Side-chain replacements in a minibinder against a bacterial DUF309 domain-containing protein

The starting design was a 63-residue minibinder that set its first and third helices against a helical surface of the target, a bacterial DUF309 domain-containing protein. All structures and binding effects described here were computed, not measured.

Target sequence: MSTSLDDAIAAFNRGEYFDAAELFERSVAAIDPELKDLAGALNRIAAAMHLRFERGGRQATINLLSQAMLTLDDMKPAKGGIDTERLFDEIYAFTEEVRAVPRDERSGLKHRARIFLERRRAPKINRAK

Starting design: KSRLERHFSELLDKLLASEPEDYDKVMADFVAEKSIGATEAEKEDLLIAVSFAHTVILAYNDN

Backbone model:
């Protein structure tokens, strides 16, 4: 049942965000109903990261991450074998970093440099203990 | 880039150029166009790309 979640998580943690989003999307139809909202939130996070790093998105990235955080908040401290509390905290920090980007760094070379550095601090999906 | 990712990107660009009240038509037209000569597996992939683009475009319009 959750083998596609494991593959999706691995892809996400490798920074393969579109592949991860695809795997999360495919899992929603077949996954345990109790985990559908979790898979949906993870899909939304993967989509947001893809947009941020491939298209330089700002507001859509913030919106997707914020929607995912609302869902994750109801699932703390863990769900589906995932440390949702840590994921929530990492997503929150990343979202606030994106939100805080000064207007003069939202385009051009500075924007590309910032995107490059953000990739090094990208959130990870960790297993719960 | 995979065919699926190219479909996603192409559809997202069309949706960004459209008004929200037209999204259903834009998505339906895209599916009809890309389904010509497509296998069942390719049609399933296409619907995933469409679902993905729809989720994203709604996020662009949030706020």
């Amino acid at each position: 049942m959750s083998t596609s979640l494991d593959d999706a998580i691995a892809a996400f943690n490798r920074g393969e965000y579109f592949d991860a989003a695809e795997l999360f999307e495919r899992s929603v139809a077949a996954i345990d109903p109790e985990l559908k909202d979790l898979a949906g939130a993870l899909n939304r996070i993967a989509a947001a990261m893809h947009l941020r790093f491939e298209r330089g998105g700002r507001q859509a990235t913030i919106n997707l991450l914020s929607q995912a955080m609302l869902t994750l908040d109801d699932m703390k401290p863990a769900k589906g074998g995932i440390d949702t509390e840590r994921l929530f905290d990492e997503i929150y920090a990343f979202t606030e970093e994106v939100r805080a980007v000064p207007r003069d760094e939202r385009s051009g070379l500075k924007h590309r440099a910032r995107i490059f550095l953000e990739r090094r601090r990208a959130p990870k999906i960790n297993r719960a203990k | 880039k995979s065919r699926l990712e190219r479909h996603f990107s192409e559809l997202l660009d069309k949706l960004l150029a459209s008004e929200p009240e037209d999204y259903d038509k834009v998505m339906a037209d895209f599916v009809a166009e890309k389904s010509i000569g497509a296998t069942e597996a390719e049609k399933e992939d296409l619907l995933i790309a469409v679902s993905f683009a729809h989720t994203v475009i709604l996020a662009y319009n949030d706020n």

On binder helix 1, L4, E5 and F8 gathered around target F18, while L12 and D13 met target R55. Helix 3 ran from a salt bridge between D45 and target R26 to the contacts of A59 with target N63 and L64. Each variant was made from, and compared with, the best design so far, called the template. Replacements always refer to the binder.

1. The E5->Y/A59->Q variant's predicted hold on the target was far looser than the template's. Binder E5 had rested against target F18, and A59 had touched target L64 and made a backbone hydrogen bond to target N63. Both replacements added bulk, but the variant could not be placed reliably, and their effects could not be separated.

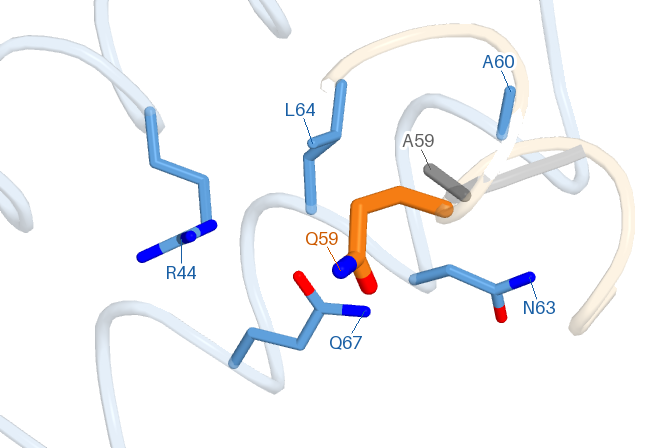
A59->Q, laid onto the template's pose, near target R44, A60, N63, L64 and Q67, with the old side chain gray, the new one orange and target residues blue. Dashes in these pictures mark polar contacts in a single prediction; the text goes by what most predictions agree on, which may be fewer bonds.

2. The complex bearing E5->Q was computed to be about as tight as the template's. Glutamine lay against target F18 as the similarly sized glutamate had, suggesting that this contact did not need a negative charge. The template kept E5.

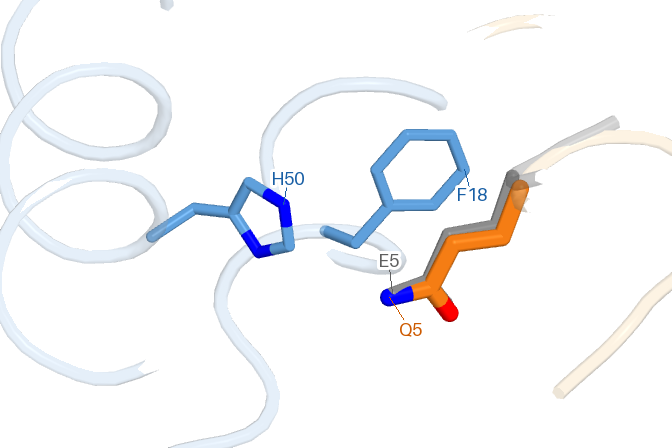
E5->Q beside target F18 and H50.

3. When the binder took on A59->K, its predicted engagement with the target was severely impaired. Alanine had sat close to target N63 and L64, and no dependable binding arrangement emerged with lysine. A long, charged side chain probably did not fit where a methyl group had been.

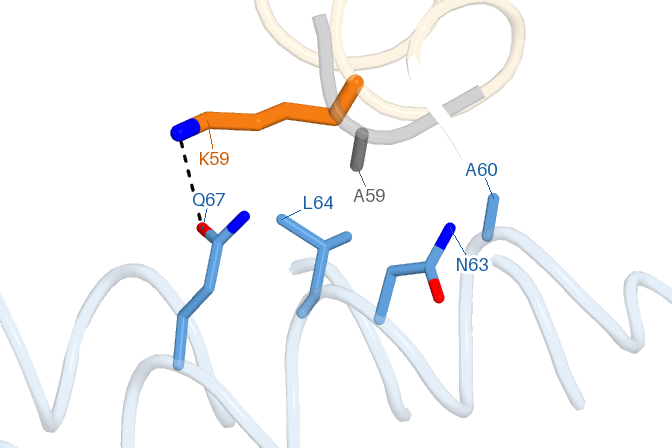
A59->K with target A60, N63, L64 and Q67.

4. What E5->Y did on its own was sharply reduce predicted binding. Glutamate and glutamine had both fitted against target F18, whereas tyrosine left the binder's position uncertain, perhaps because its rigid ring crowded the site. This replacement could have sufficed for the loss in variant 1, leaving the effect of A59->Q unknown.

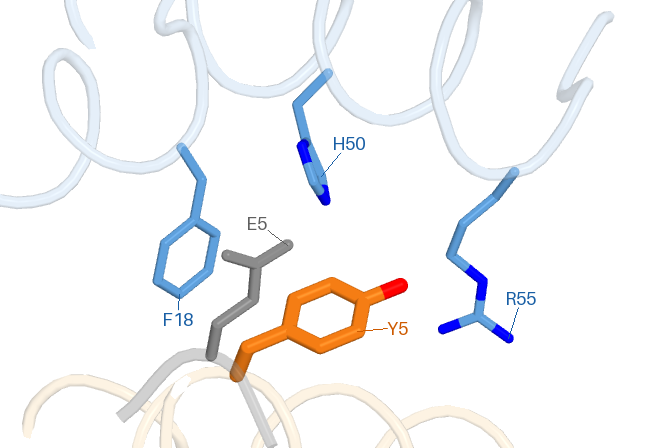
E5->Y with target F18, H50 and R55.

5. Introducing Y60->E gave no real shift in predicted binding. Glutamate touched target A60 just as tyrosine had, so an aromatic ring appeared dispensable for that contact in this template. Binder Y60 was retained.

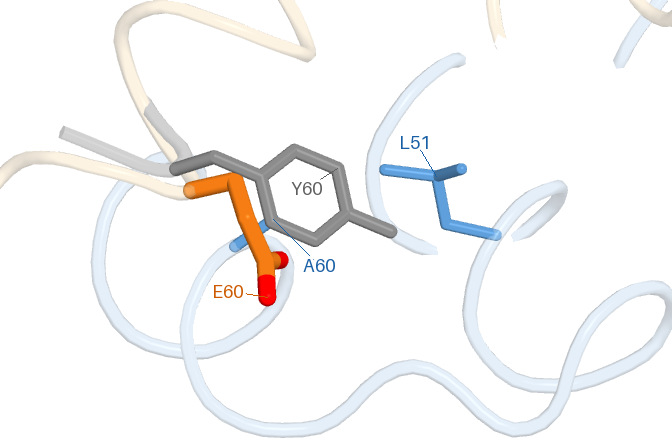
Y60->E beside target L51 and A60.

6. Judged against the template, the F8->Y variant's modelled hold was far firmer. Tyrosine preserved the ring's contacts with target F18 and H50. Elsewhere, binder E5 gained a hydrogen bond to target H50, and binder S51 lost one to target E25. The added hydroxyl had no hydrogen bond of its own to the target, so the benefit may have come from a subtle reseating of helix 1. This variant became the template.

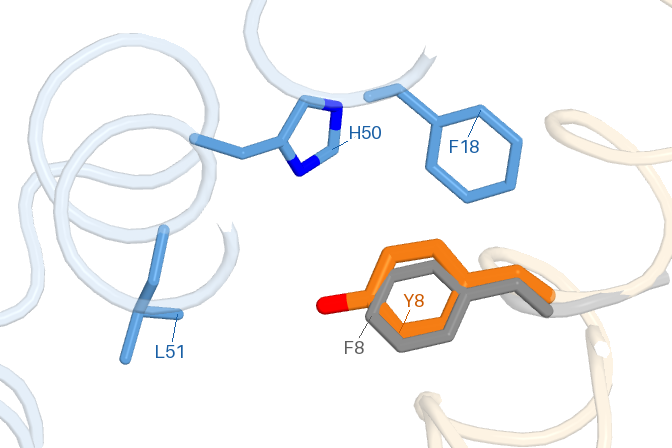
F8->Y with target F18, H50 and L51.

7. The complex bearing L4->W was predicted to be much looser than the template's. Leucine had nestled against target F18 and E22, and with tryptophan no trustworthy placement was found. The large indole ring may have exceeded the room available.

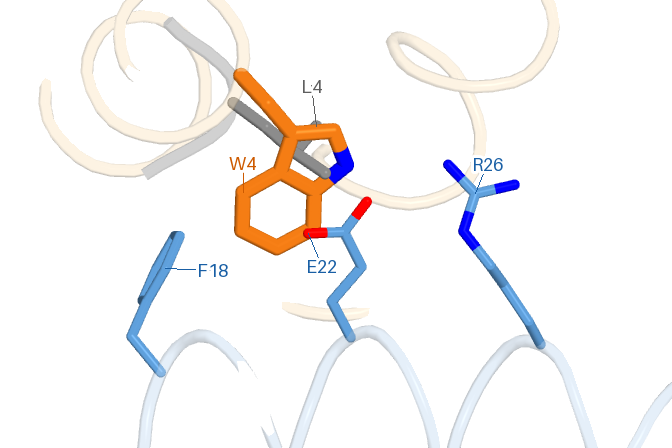
L4->W with target F18, E22 and R26.

8. With Y8->E/D13->E, the binder's expected engagement was greatly impaired. Binder Y8 had lain against target F18 and H50, and D13 had formed a salt bridge with target R55; the new contacts could not be established. Trading a ring for a carboxylate seemed more disruptive than lengthening an acidic side chain, but neither replacement was tried alone.

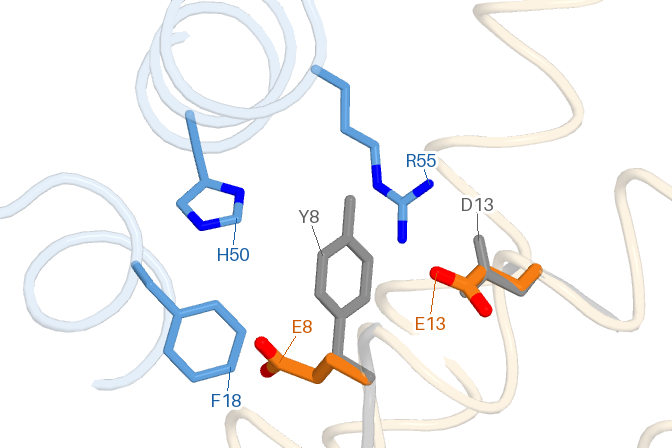
Y8->E/D13->E, laid onto the template's pose, with target F18, H50 and R55.

9. The effect of A59->I was to reduce computed binding steeply. In this template, alanine fitted against target A60 and L64 and kept its backbone hydrogen bond to target N63. Isoleucine, though nonpolar, gave no reliable complex, which pointed to size as the problem it shared with lysine.

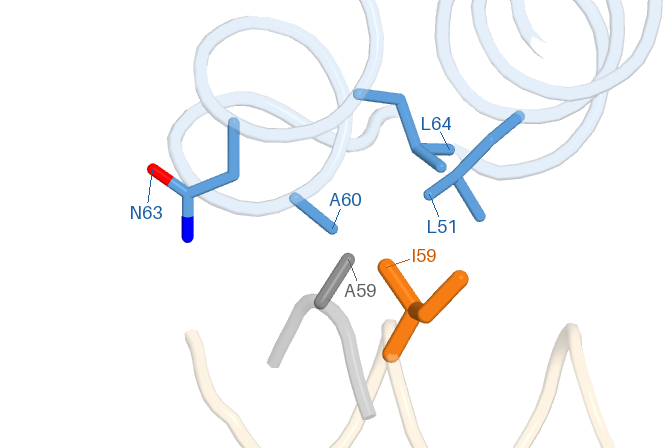
A59->I among target L51, A60, N63 and L64.

10. Introducing A59->L/D62->V brought a large decline in predicted binding. Binder A59 had adjoined target A60 and L64, and D62 had hydrogen-bonded to target N63 and Q67, but the variant's position was unresolved. Crowding by leucine would agree with the other results at position 59, although a contribution from valine could not be excluded.

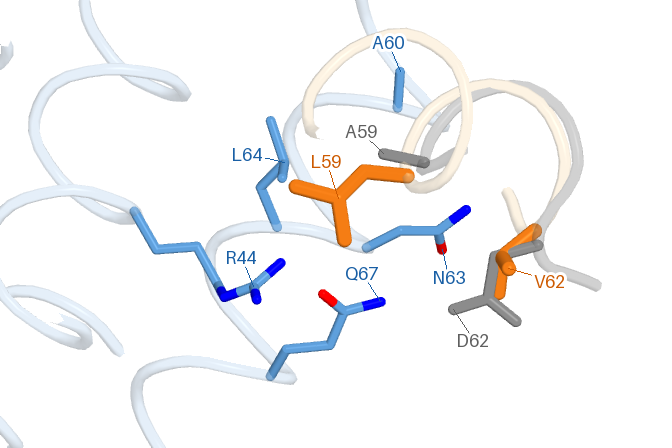
A59->L/D62->V, laid onto the template's pose, with target R44, A60, N63, L64 and Q67.

11. Relative to the template, the A59->Y variant's computed hold was far looser. Alanine's close approach to target A60, N63 and L64 gave way to an uncertain placement. Charged, branched and aromatic side chains had now fared alike here, consistent with a site that admitted only a small residue.

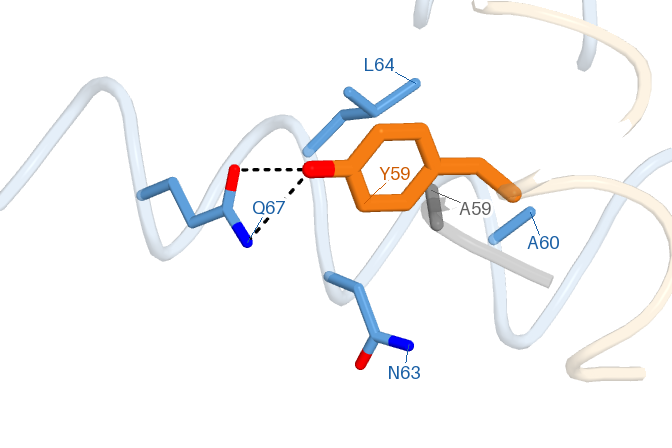
A59->Y among target A60, N63, L64 and Q67.

12. The complex carrying Y60->H was expected to be much looser than the template's. Tyrosine had contacted target L51 and A60, while histidine yielded no credible arrangement. The contacts did not explain why glutamate had been tolerated and histidine was not, though the two were tried on different templates.

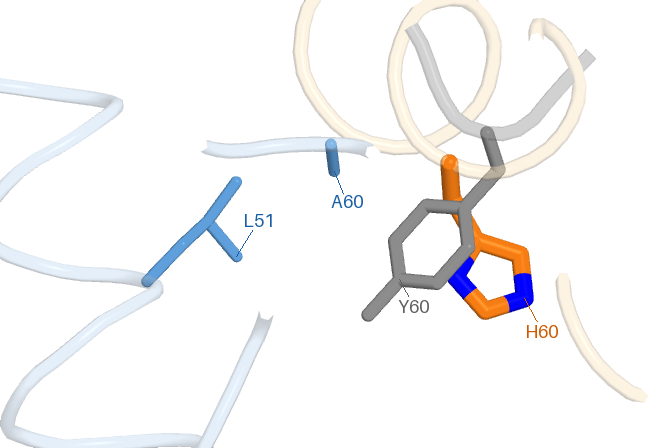
Y60->H beside target L51 and A60.

13. When the binder took on D62->S, its predicted engagement was preserved. Serine kept the packing and backbone hydrogen bond with target N63 but lost the hydrogen bond to target Q67, which therefore seemed to contribute little. The template was unchanged.

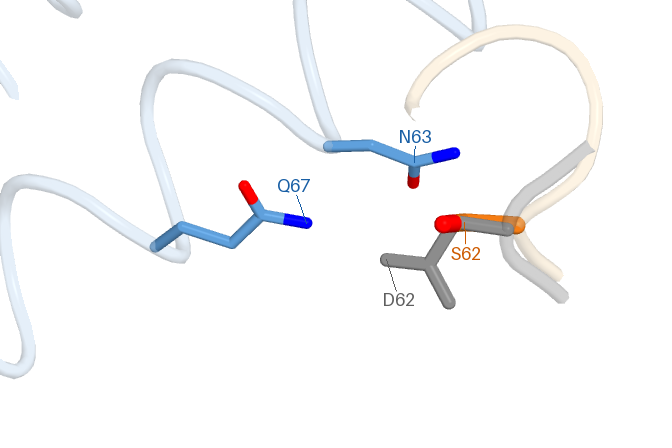
D62->S beside target N63 and Q67.

14. What D45->A did was cut modelled binding heavily. Aspartate had formed a salt bridge with target R26, which alanine could not supply, and the binder no longer had a well-defined position. That charge pair probably anchored this end of helix 3.

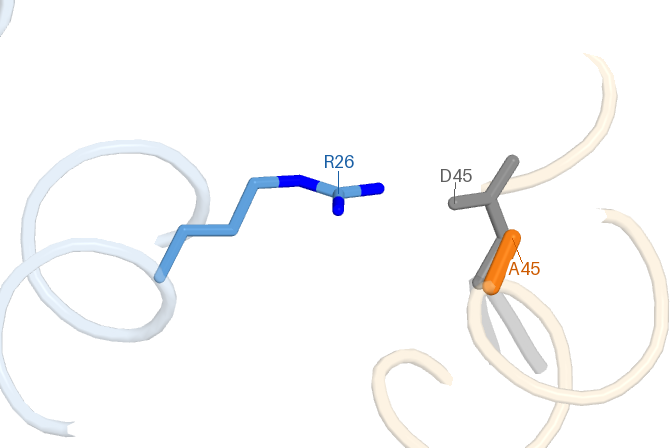
D45->A beside target R26.

15. Introducing L12->W produced a steep decline in predicted binding. Tryptophan still leaned on target R55, and binder Y8 gained hydrogen bonds to target H50 and R55. However, binder K1 lost its salt bridge with target E54. Binder E5 also lost its hydrogen bond to target H50 and exchanged one like-charged neighbour, target E54, for another, target D19. The larger ring may have displaced helix 1 at a cost the new bonds did not repay.

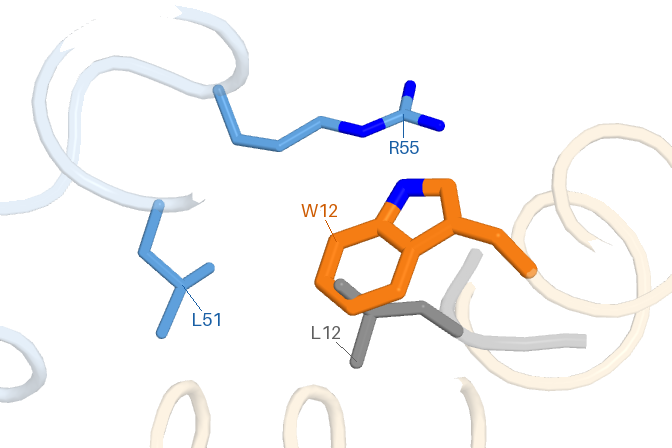
L12->W with target L51 and R55.

16. The L4->N/D62->M variant's predicted hold was firmer than the template's. Asparagine exchanged leucine's packing against target F18 and E22 for a hydrogen bond to that glutamate, a natural partner for an amide. Methionine gave up aspartate's hydrogen bonds and laid its flexible side chain along target N63 and Q67. Either replacement or both could have supplied the gain, and both were carried into the new template.

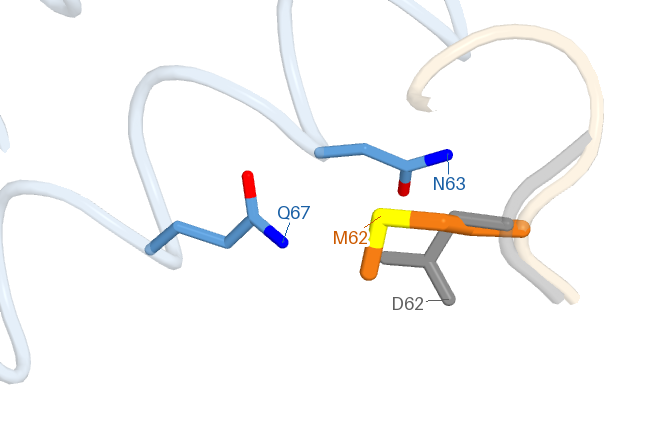
D62->M beside target N63 and Q67.

17. The complex bearing M62->L was computed to be essentially as tight as the template's. Leucine stayed against target N63 but no longer reached target Q67, again suggesting that the latter contact mattered little. Methionine was retained.

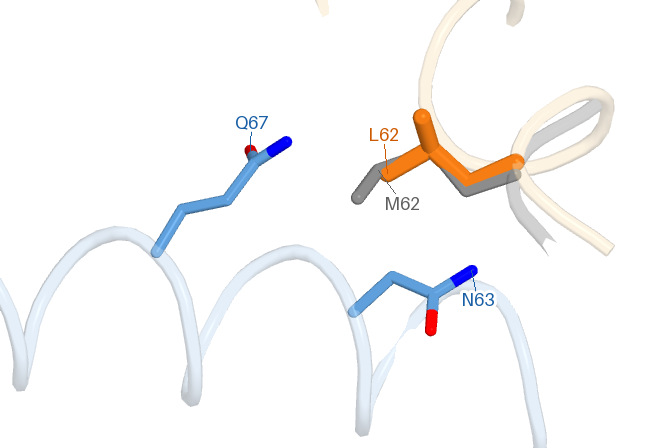
M62->L beside target N63 and Q67.

18. With E5->R, the binder's modelled engagement was strongly impaired. Arginine kept the contact with target F18 and turned a like-charge approach to target E54 into a salt bridge, but lost the hydrogen bond to target H50. Binder S9 also lost its hydrogen bonds to target R55, while binder Y8 and S51 gained ones to target H50 and E25, respectively. The contacts did not clearly explain so large a loss, though arginine, like tyrosine, may have been too big here.

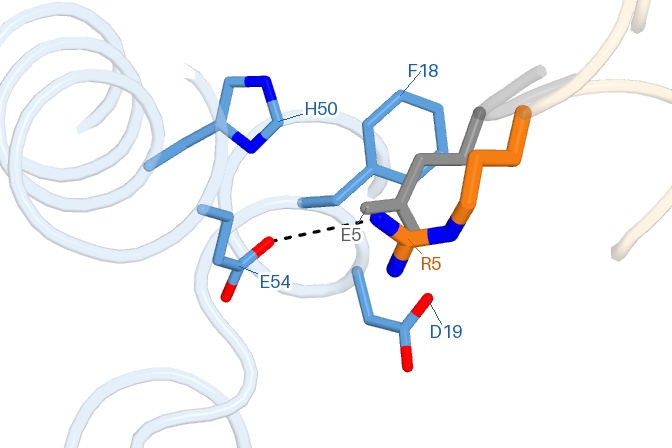
E5->R with target F18, D19, H50 and E54.

19. The effect of F52->I was to boost predicted binding. Isoleucine kept phenylalanine's contacts with target F18 and A21 and also reached target E22, while binder S51 gained packing and a hydrogen bond with target E25. The smaller, branched side chain may have let helix 3 settle closer. This replacement was kept.

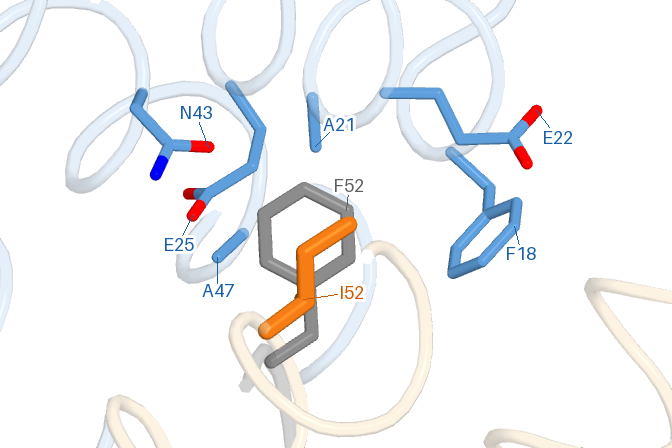
F52->I with target F18, A21, E22, E25, N43 and A47.

The best design overall was variant 19, which carried L4->N/F8->Y/F52->I/D62->M. It was predicted to bind far better than the starting design, and its interface was modelled with confidence.

Final design: KSRNERHYSELLDKLLASEPEDYDKVMADFVAEKSIGATEAEKEDLLIAVSIAHTVILAYNMN

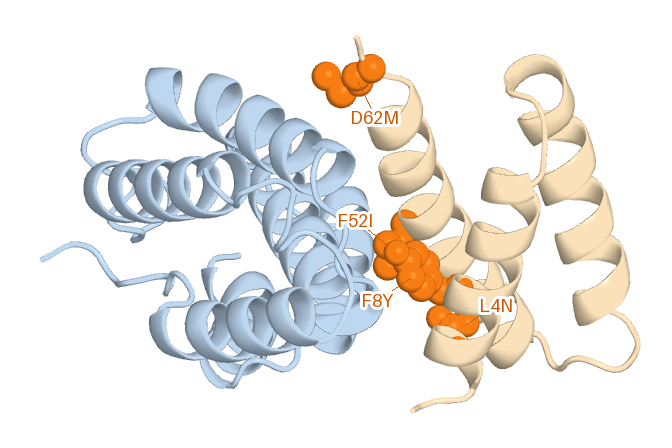
The whole final complex, with the target pale blue, the binder pale orange and the side chains that differ from the start as orange spheres.

Overall, the predictions favored a binder that surrounded target F18 with tyrosine at position 8, a compact hydrophobic residue such as isoleucine at 52, and a glutamate-sized side chain at 5. Around this core, they favored aspartate at 45 to pair with target R26, leucine at 12 against target R55, and alanine at 59 beside target A60 and L64. The salt bridges from binder K1 and D13 to target E54 and R55 persisted, although neither binder residue was replaced alone. Asparagine at 4 and methionine at 62 were favored as a pair, and position 62 also tolerated serine or leucine.

The predictions mainly disfavored added bulk: tryptophan at binder position 4 or 12, tyrosine or arginine at 5, and every larger residue tried at 59. They also argued against removing the charge at 45 or placing histidine at 60. New hydrogen bonds or salt bridges did not rescue predicted binding when a larger side chain disturbed the existing contacts of helix 1.